Binding a greasy groove ringed with positive charge

A patch of protein surface that is both oily and strongly charged makes two demands at once. A binder must bury nonpolar side chains against the oily part and offer the right charges around it, without crowding either. That is the problem posed by the bacterial bifunctional deaminase-reductase C-terminal domain-containing protein from Verrucomicrobiota, here faced with an 80-residue helical minibinder. No experiment stands behind what follows: the structures and the effects on binding are all computed.

Target sequence: MVVTLIAAQSVDGFITRHDQPGSGFTSQADKHHFRTSLRDFDVRIMGATTYRVTRDITRRGLAANRLQVVMTRQPEAFRSDVVPGQLEFFDSQPDSLLSQLVSRGYQRCALLGGAQIHSLFLEAEAVDSLWLTIEPVLFGHGTHLIARTADIRLQLLSSEALSADTLLLKYQVVRT

Starting binder sequence: MLEYDEEDYEFFNYFFSDENIEKLLSMDNKEDMFEEFKEIVREFPFFEDQLDEEELEKFAREMFEKHYKQLQKMKRRRRQ

Folding the sequences together gives this model.
Amino acid sequence: MVVTLIAAQSVDGFITRHDQPGSGFTSQADKHHFRTSLRDFDVRIMGATTYRVTRDITRRGLAANRLQVVMTRQPEAFRSDVVPGQLEFFDSQPDSLLSQLVSRGYQRCALLGGAQIHSLFLEAEAVDSLWLTIEPVLFGHGTHLIARTADIRLQLLSSEALSADTLLLKYQVVRT
Amino acid sequence: MLEYDEEDYEFFNYFFSDENIEKLLSMDNKEDMFEEFKEIVREFPFFEDQLDEEELEKFAREMFEKHYKQLQKMKRRRRQ
């Protein structure tokens, strides 16, 4: 399975505008890129906080040809939301979850975050690539792309402008 | 600090850019605002061609009416 971490951040490294949750600060160019990129993945993984905020949209966009996974320590709290094969909830470590998804035939995973989920998968050496949008803002405060200390090497695969002031960087995670 | 519904706050912070909000709040009437709102909803992630035009209209209207009171509060705030 190929796992791609997809995120957008300010120039100074924040995935939120200060203490405001979510990615509302991102440009329309990034929103379009994100929406169209999701078509390339047969499974999407998010944390419970992200699911709670996006619940109505996520549930309206369910489809039989892709799986939405929510990682949570309390999957039983979401039992009424389960749609087998389309929306599922797990209290699993990344390697156990990904092994199960591979056995079910899934091949391309989008890792949607947030920062705790990013760190969890990076620490498990379960992320293959990083697609990072850089928005032309400085926030000085917010949530970082990763929640915990790391020293992870990246190799640049490509860079392109999504618009006049917004840049998309694609990296491969280098494993040593 | 302005009082607001937590659900409205999270919805707008997650799915709408500052540019989107400014454009919505610049509209003179509710129906013009709705048409712009619908175009923003068209670009939401997780839909990937699943909604035809009729389904999009219905969903966008539902979400718009749900959050319209908050948009009115925002519009009044910006007129200071």

On the target, V53, T54 and I57 lie along a helix and form much of the nonpolar surface. Around them sit K31, R35, R39, R44, R60 and R66, all basic or potentially so, and a loop from Q20 to F25 forms one edge. The starting binder lays its first helix near V53 and that loop. Its third helix brings phenylalanines to I57 and E48 to the target's R44 and R66, while its fourth helix adds F59 against I57 and R60.

Step 1. The edits are N13S+N20E+E22D. In the first helix, the binder's N13 pairs backbone to backbone with the target's G24. In the second, N20 only grazes Q28 and K31, and E22 has no lasting contact. The combined replacement is predicted to be harmless, neither helping nor hurting noticeably, so the baseline stays. S13 keeps the G24 pairing and adds contacts with Q20 and P21, while E43 loses its hydrogen bond to H32. Gains and losses may simply offset each other.

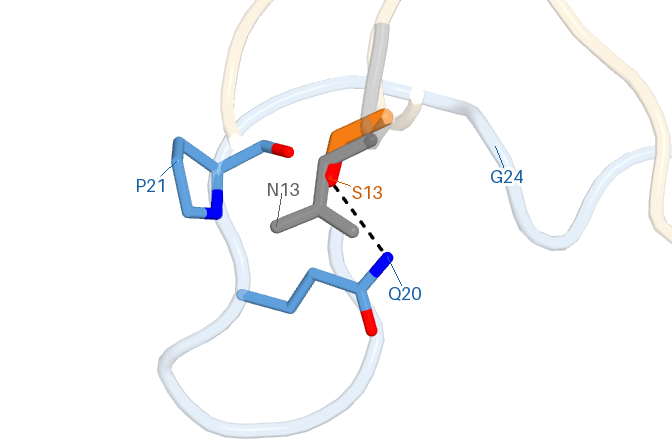
Binder replacement N13->S beside the target's Q20, P21 and G24, with the old side chain in gray, the new one in orange and the target in blue. These views use one predicted model apiece and draw its polar contacts as dashes; the discussion ignores those that don't recur across predictions.

Step 2. N13S returns, now in N13S+S17G+F46A. The binder's S17, in the loop after the first helix, shares a backbone hydrogen bond with G24, and F46 in the third helix packs against L38, I57 and L112. The modelled interface improves, and all three edits join the baseline. A46 still meets I57, and its backbone now bonds to R66; D18 takes up the backbone pairing with G24. Relief of crowding at 46 is one possible reason, but the three effects are not separated.

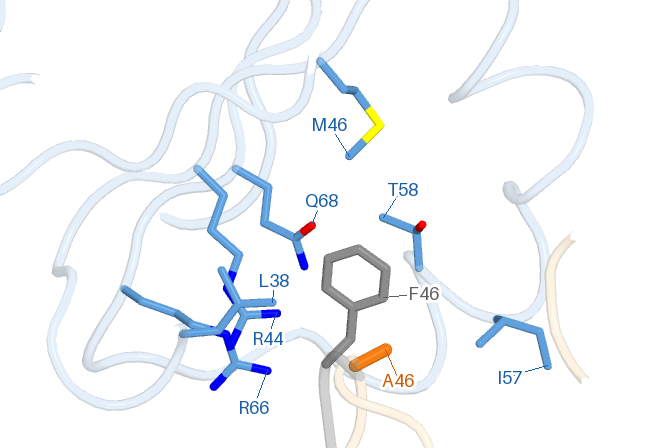
Binder replacement F46->A near the target's L38, I57, T58 and R66.

Step 3. A46->L puts back part of the bulk that alanine removed, at a binder position touching I57 and bonding through its backbone to R66. This replacement is computed to be unfavorable. L46 packs on I57 and T58, yet its backbone bond to R66 disappears, as do E19's contacts with Q28. The likely inference is that a larger nonpolar side chain costs more here than its extra contact returns. A46 remains.

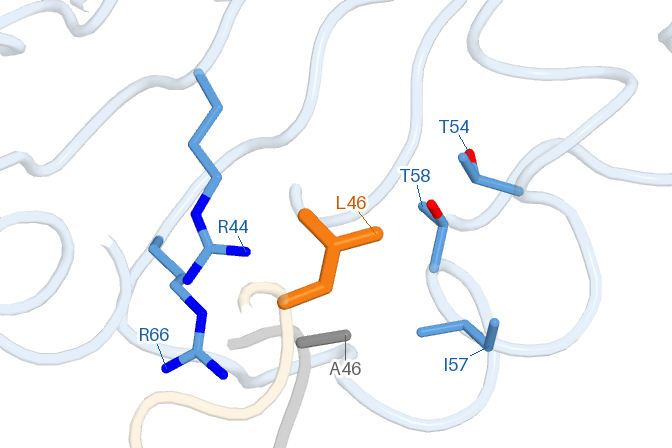
Binder replacement A46->L near the target's I57, T58 and R66.

Step 4. D18K+A46S+Q50D changes three binder sites. D18, at the start of the second helix, packs on G24 and pairs with its backbone; A46 sits on I57; Q50, in a loop, packs on A63 and bonds to the backbone of G61. The trio scores far below the baseline and is dropped. The model cannot settle on a reliable placement, so there are no new contacts to interpret, and the result alone cannot say which edit is responsible.

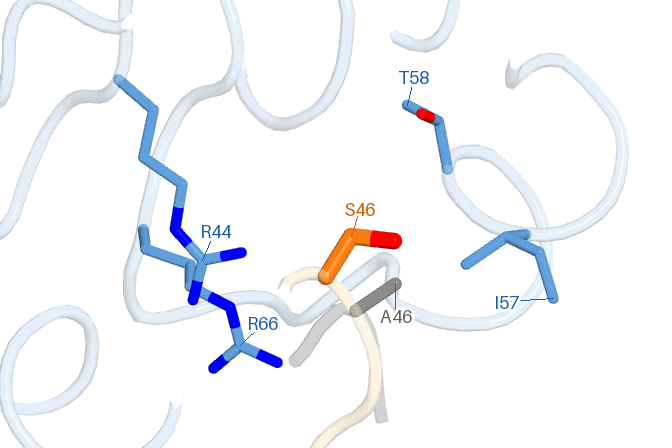
Binder replacement A46->S near the target's R44, I57, T58 and R66.

Step 5. P45->L acts in the third helix, where the binder's proline packs on the target's F34 and R35 and its backbone bonds to R44. The new version comes out ahead in the prediction, and L45 joins the baseline. The whole binder shifts, with L45 now resting on R60, E10 reaching P21 and S13 bonding to S23. Leucine can lie against the nonpolar part of an arginine side chain, but because so much moves, the contacts give only a partial explanation.

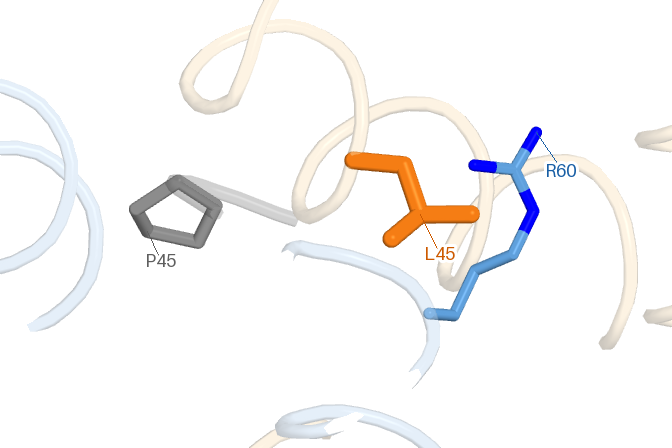
Binder replacement P45->L near the target's R60, with the old binder laid onto the new pose.

Step 6. Y14L+F15R+D49N replaces two aromatic residues in the first helix and an acid in a loop. The binder's Y14 packs on G22, S23, V53 and T54, F15 packs on T54 and I57, and D49 has no lasting contact. Together the edits are predicted to be severely harmful, and the baseline is unchanged. No trustworthy pose emerges. A likely contributor is R15, which would bring positive charge to a nonpolar spot on an already basic surface, though the trio leaves this unproven.

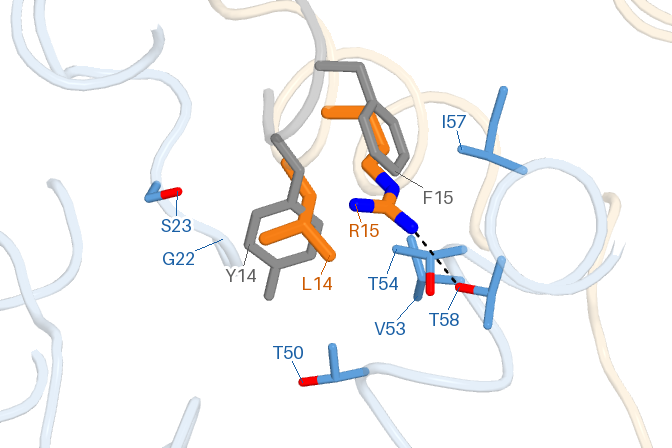
Binder replacements Y14->L and F15->R near the target's G22, V53, T54 and I57.

Step 7. E7N+Y9E+E10Y rearranges one stretch of the first helix. The binder's E7 touches nothing steadily, Y9 packs on and hydrogen-bonds to the target's Q20, and E10 packs on P21 and V53. The result falls behind the baseline, which stands. Y10 finds G22, T49 and V53, but E9 has no steady partner. Losing the tyrosine's contact with Q20 may outweigh what Y10 gains, although the edits were made together.

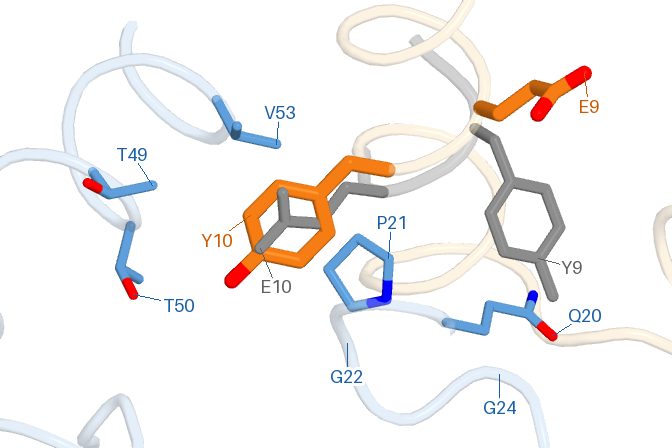
Binder replacements Y9->E and E10->Y near the target's Q20, P21, T49 and V53.

Step 8. F44->V trims an aromatic side chain in the third helix, one that packs on the target's R35 and I57. This replacement is predicted to be helpful, and V44 enters the baseline. Valine keeps I57 but, in this model, gives up R35. The contact list therefore does not account for the gain; a smaller nonpolar side chain may simply fit better against I57.

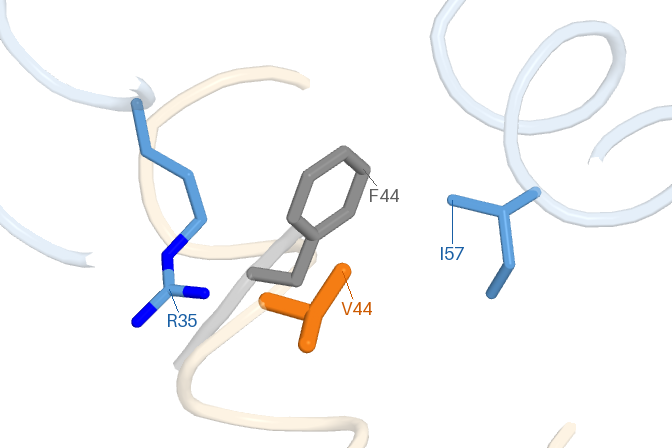
Binder replacement F44->V near the target's R35 and I57.

Step 9. S13N+G17S+L51M restores the starting residues at 13 and 17 and alters a loop leucine. In the baseline, the binder's S13 packs on G22 and bonds with S23 and K31, G17 lies lightly near G24, Q28 and K31, and L51 packs on R60. The modelled interface deteriorates badly, so none of the three is kept. N13 still bonds with the loop, S17 gains Q28 and K31, and M51 holds R60. These contacts do not explain so large a drop.

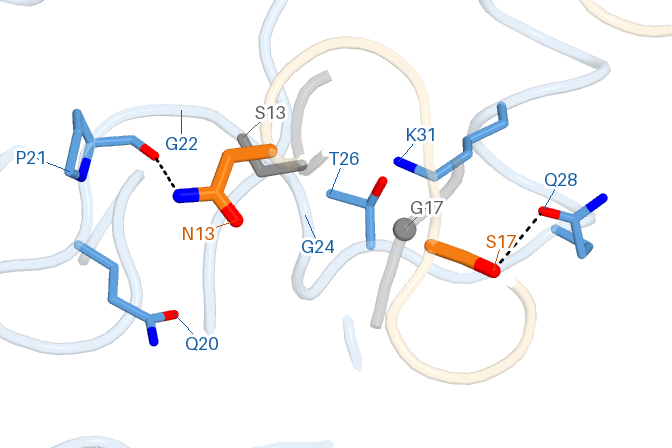
Binder replacements S13->N and G17->S near the target's P21, G24, Q28 and K31.

Step 10. D18->K is now tried alone, swapping an acid for a base where the binder packs on G24 and pairs with its backbone. It is computed to be strongly unfavorable, and D18 stays. K18 pairs with T26's backbone instead, and neighboring E19 picks up S27 and Q28. Positive charge facing a target rich in lysine and arginine is the probable trouble. This also shows that D18K by itself is enough for a large predicted loss, whatever its partners did in step 4.

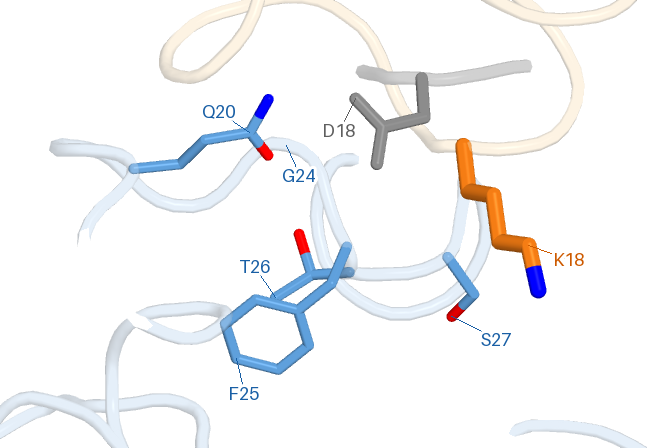
Binder replacement D18->K near the target's G24, F25, T26 and S27.

Step 11. E7->L places a nonpolar side chain where the binder's glutamate had no steady contact. The prediction hardly moves, and the baseline keeps E7. L7 just reaches V53, while other first-helix contacts are traded: Y14 meets F34, but E6 leaves P21 and F11 leaves I57. So slight a touch on V53 probably has little to offer by itself.

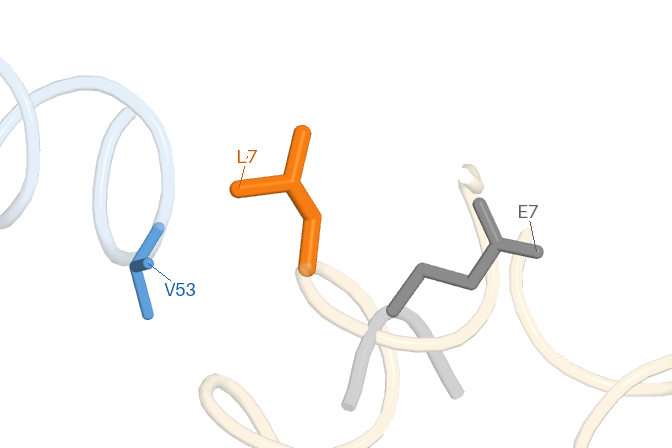
Binder replacement E7->L near the target's V53.

Step 12. E6M+G17K+L51D touches three separate places: the binder's E6 packs on P21, G17 lies lightly near G24, Q28 and K31, and L51 packs on R60. The combination comes out far behind in the prediction and is set aside. With no dependable pose, its contacts cannot be read. K17 would add positive charge close to the target's K31, a plausible source of repulsion, but no single edit can be blamed.

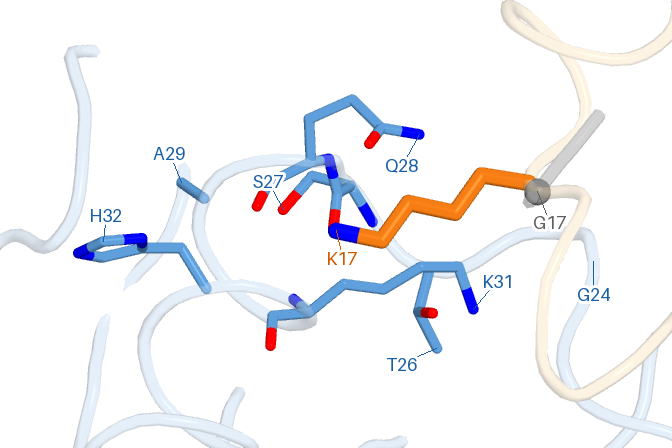
Binder replacement G17->K near the target's G24, Q28 and K31, with the variant laid onto the earlier design's pose.

Step 13. M63->P falls within the fourth helix, where the binder's methionine packs on the target's D56 and I57. The replacement is predicted to be very harmful, and M63 remains. The model no longer finds a pose it can trust. Proline disfavors the interior of a helix, so the likely damage is to the binder's own shape as well as to the contact.

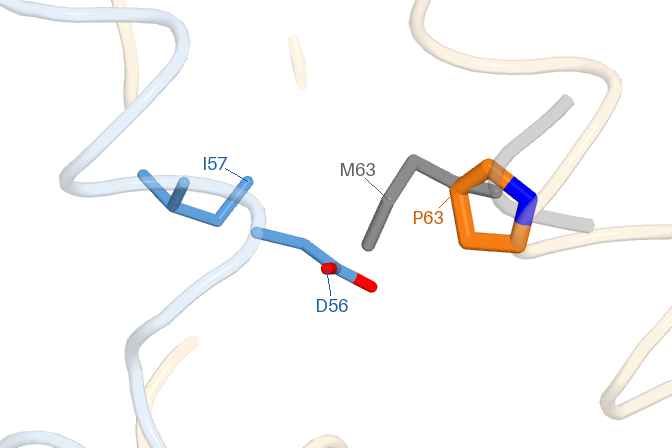
Binder replacement M63->P near the target's D56 and I57.

Step 14. E10S+Y14R+E19D again works mostly on the first helix. The binder's E10 packs on P21 and V53, Y14 packs on G22, V53 and T54, and E19 only brushes Q28. The set scores far below the baseline, which is retained. The pose moves; S10 keeps V53 alone, R14 keeps T54 alone, and D19 has no steady contact. Trading an aromatic ring for positive charge at 14 is a likely cause, but not an isolated one.

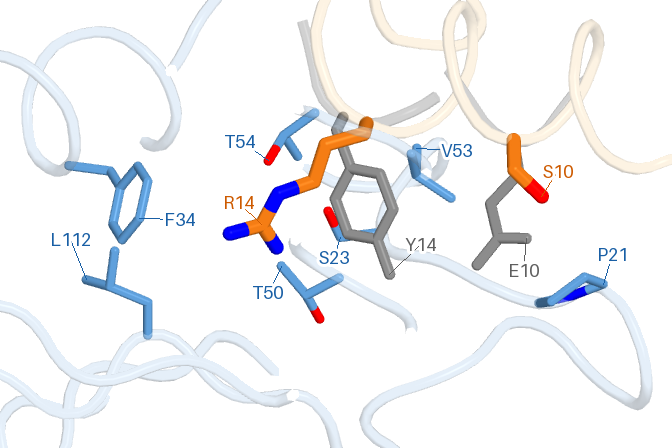
Binder replacements E10->S and Y14->R near the target's P21, V53 and T54.

Step 15. Y9->Q tests the first-helix tyrosine alone, the residue that packs on and hydrogen-bonds to the target's Q20. Binding is predicted to weaken, and Y9 stays. Q9 makes no steady contact, and E6, F11 and S13 each lose some packing nearby. Glutamine is polar but lacks the aromatic ring, which probably matters for holding Q20.

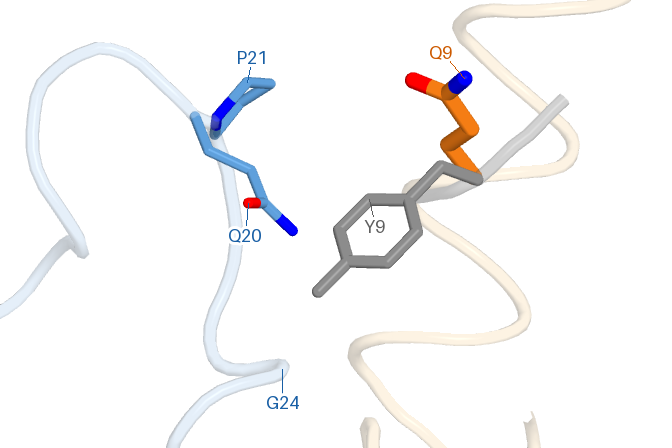
Binder replacement Y9->Q near the target's Q20, P21 and G24.

Step 16. E7L+E10L+M63L adds three leucines. The binder's E7 has no steady contact, E10 packs on P21 and V53, and M63 packs on D56 and I57. The trio is predicted to be favorable, and all three become part of the baseline. L10 and L63 keep their predecessors' partners, L7 grazes T49 and V53, and F59 gains D56. Since E7L alone changed little, the benefit more likely involves L10, L63 or the combination; a nonpolar side chain suits P21 and V53 better than a charged one.

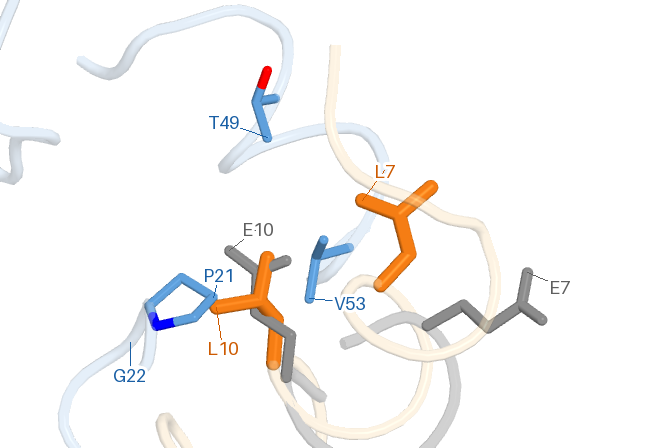
Binder replacements E7->L and E10->L near the target's P21, T49 and V53.

Step 17. F15->Y adds a hydroxyl to a first-helix ring that packs on the target's T54 and I57, while the residue's backbone bonds to R35. The model sees no real difference, and the baseline keeps F15. Y15 holds all the same partners, though S13 loses its contacts with G22 and S23. The retained aromatic ring probably explains why so little changes.

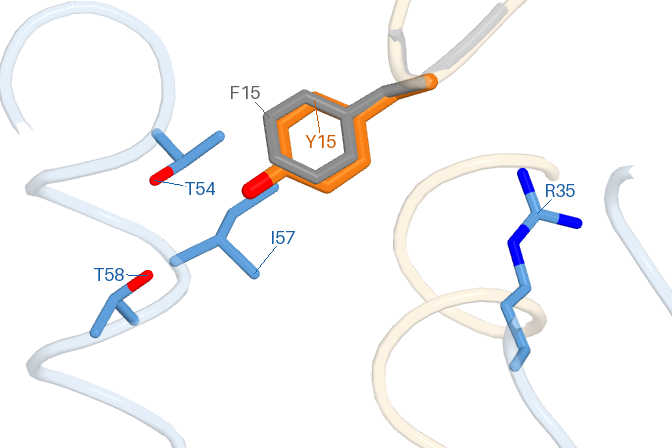
Binder replacement F15->Y near the target's R35, T54 and I57.

The best design overall is therefore the baseline from step 16, carrying N13S, S17G, F46A, P45L, F44V, E7L, E10L and M63L. It is predicted to be far better than the start.

Final binder sequence: MLEYDELDYLFFSYFFGDENIEKLLSMDNKEDMFEEFKEIVREVLAFEDQLDEEELEKFARELFEKHYKQLQKMKRRRRQ

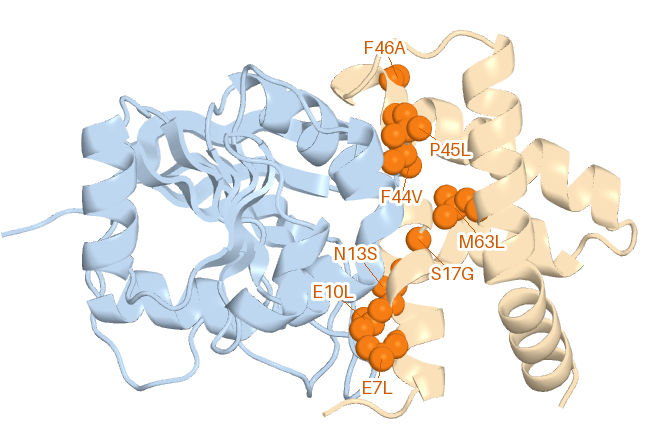
The whole final complex, with the target in pale blue, the binder in pale orange and the side chains that differ from the start as orange spheres.

What this target wants from a binder, as far as these predictions go, is a nonpolar core with carefully chosen size. Along the first helix, they favor an aromatic residue at 15, where phenylalanine and tyrosine serve equally, and tyrosine at 9 to hold Q20. Y14 is best kept, though its replacements were only tried in company. Leucine at 10 looks suited to P21 and V53, again within a combination.

On the third helix, the predictions favor modest nonpolar side chains facing I57: valine over phenylalanine at 44, and alanine over leucine at 46. Leucine is preferred to proline at 45. On the fourth helix, 63 accepts leucine beside D56 and I57, but not proline.

Charge needs equal care. Acidic residues suit the basic rim: in the final model E48 bridges to R44 and R66, while D49 and E55 bridge to R60. K66 is the fitting exception, since it meets the acidic D56. These four were not shown to be essential, because only D49 was ever changed, and never alone. The clearest warning is at 18, where lysine in place of aspartate is enough for a large predicted loss. Glycine at 17 is the safer choice, though its alternatives were tested only alongside other edits.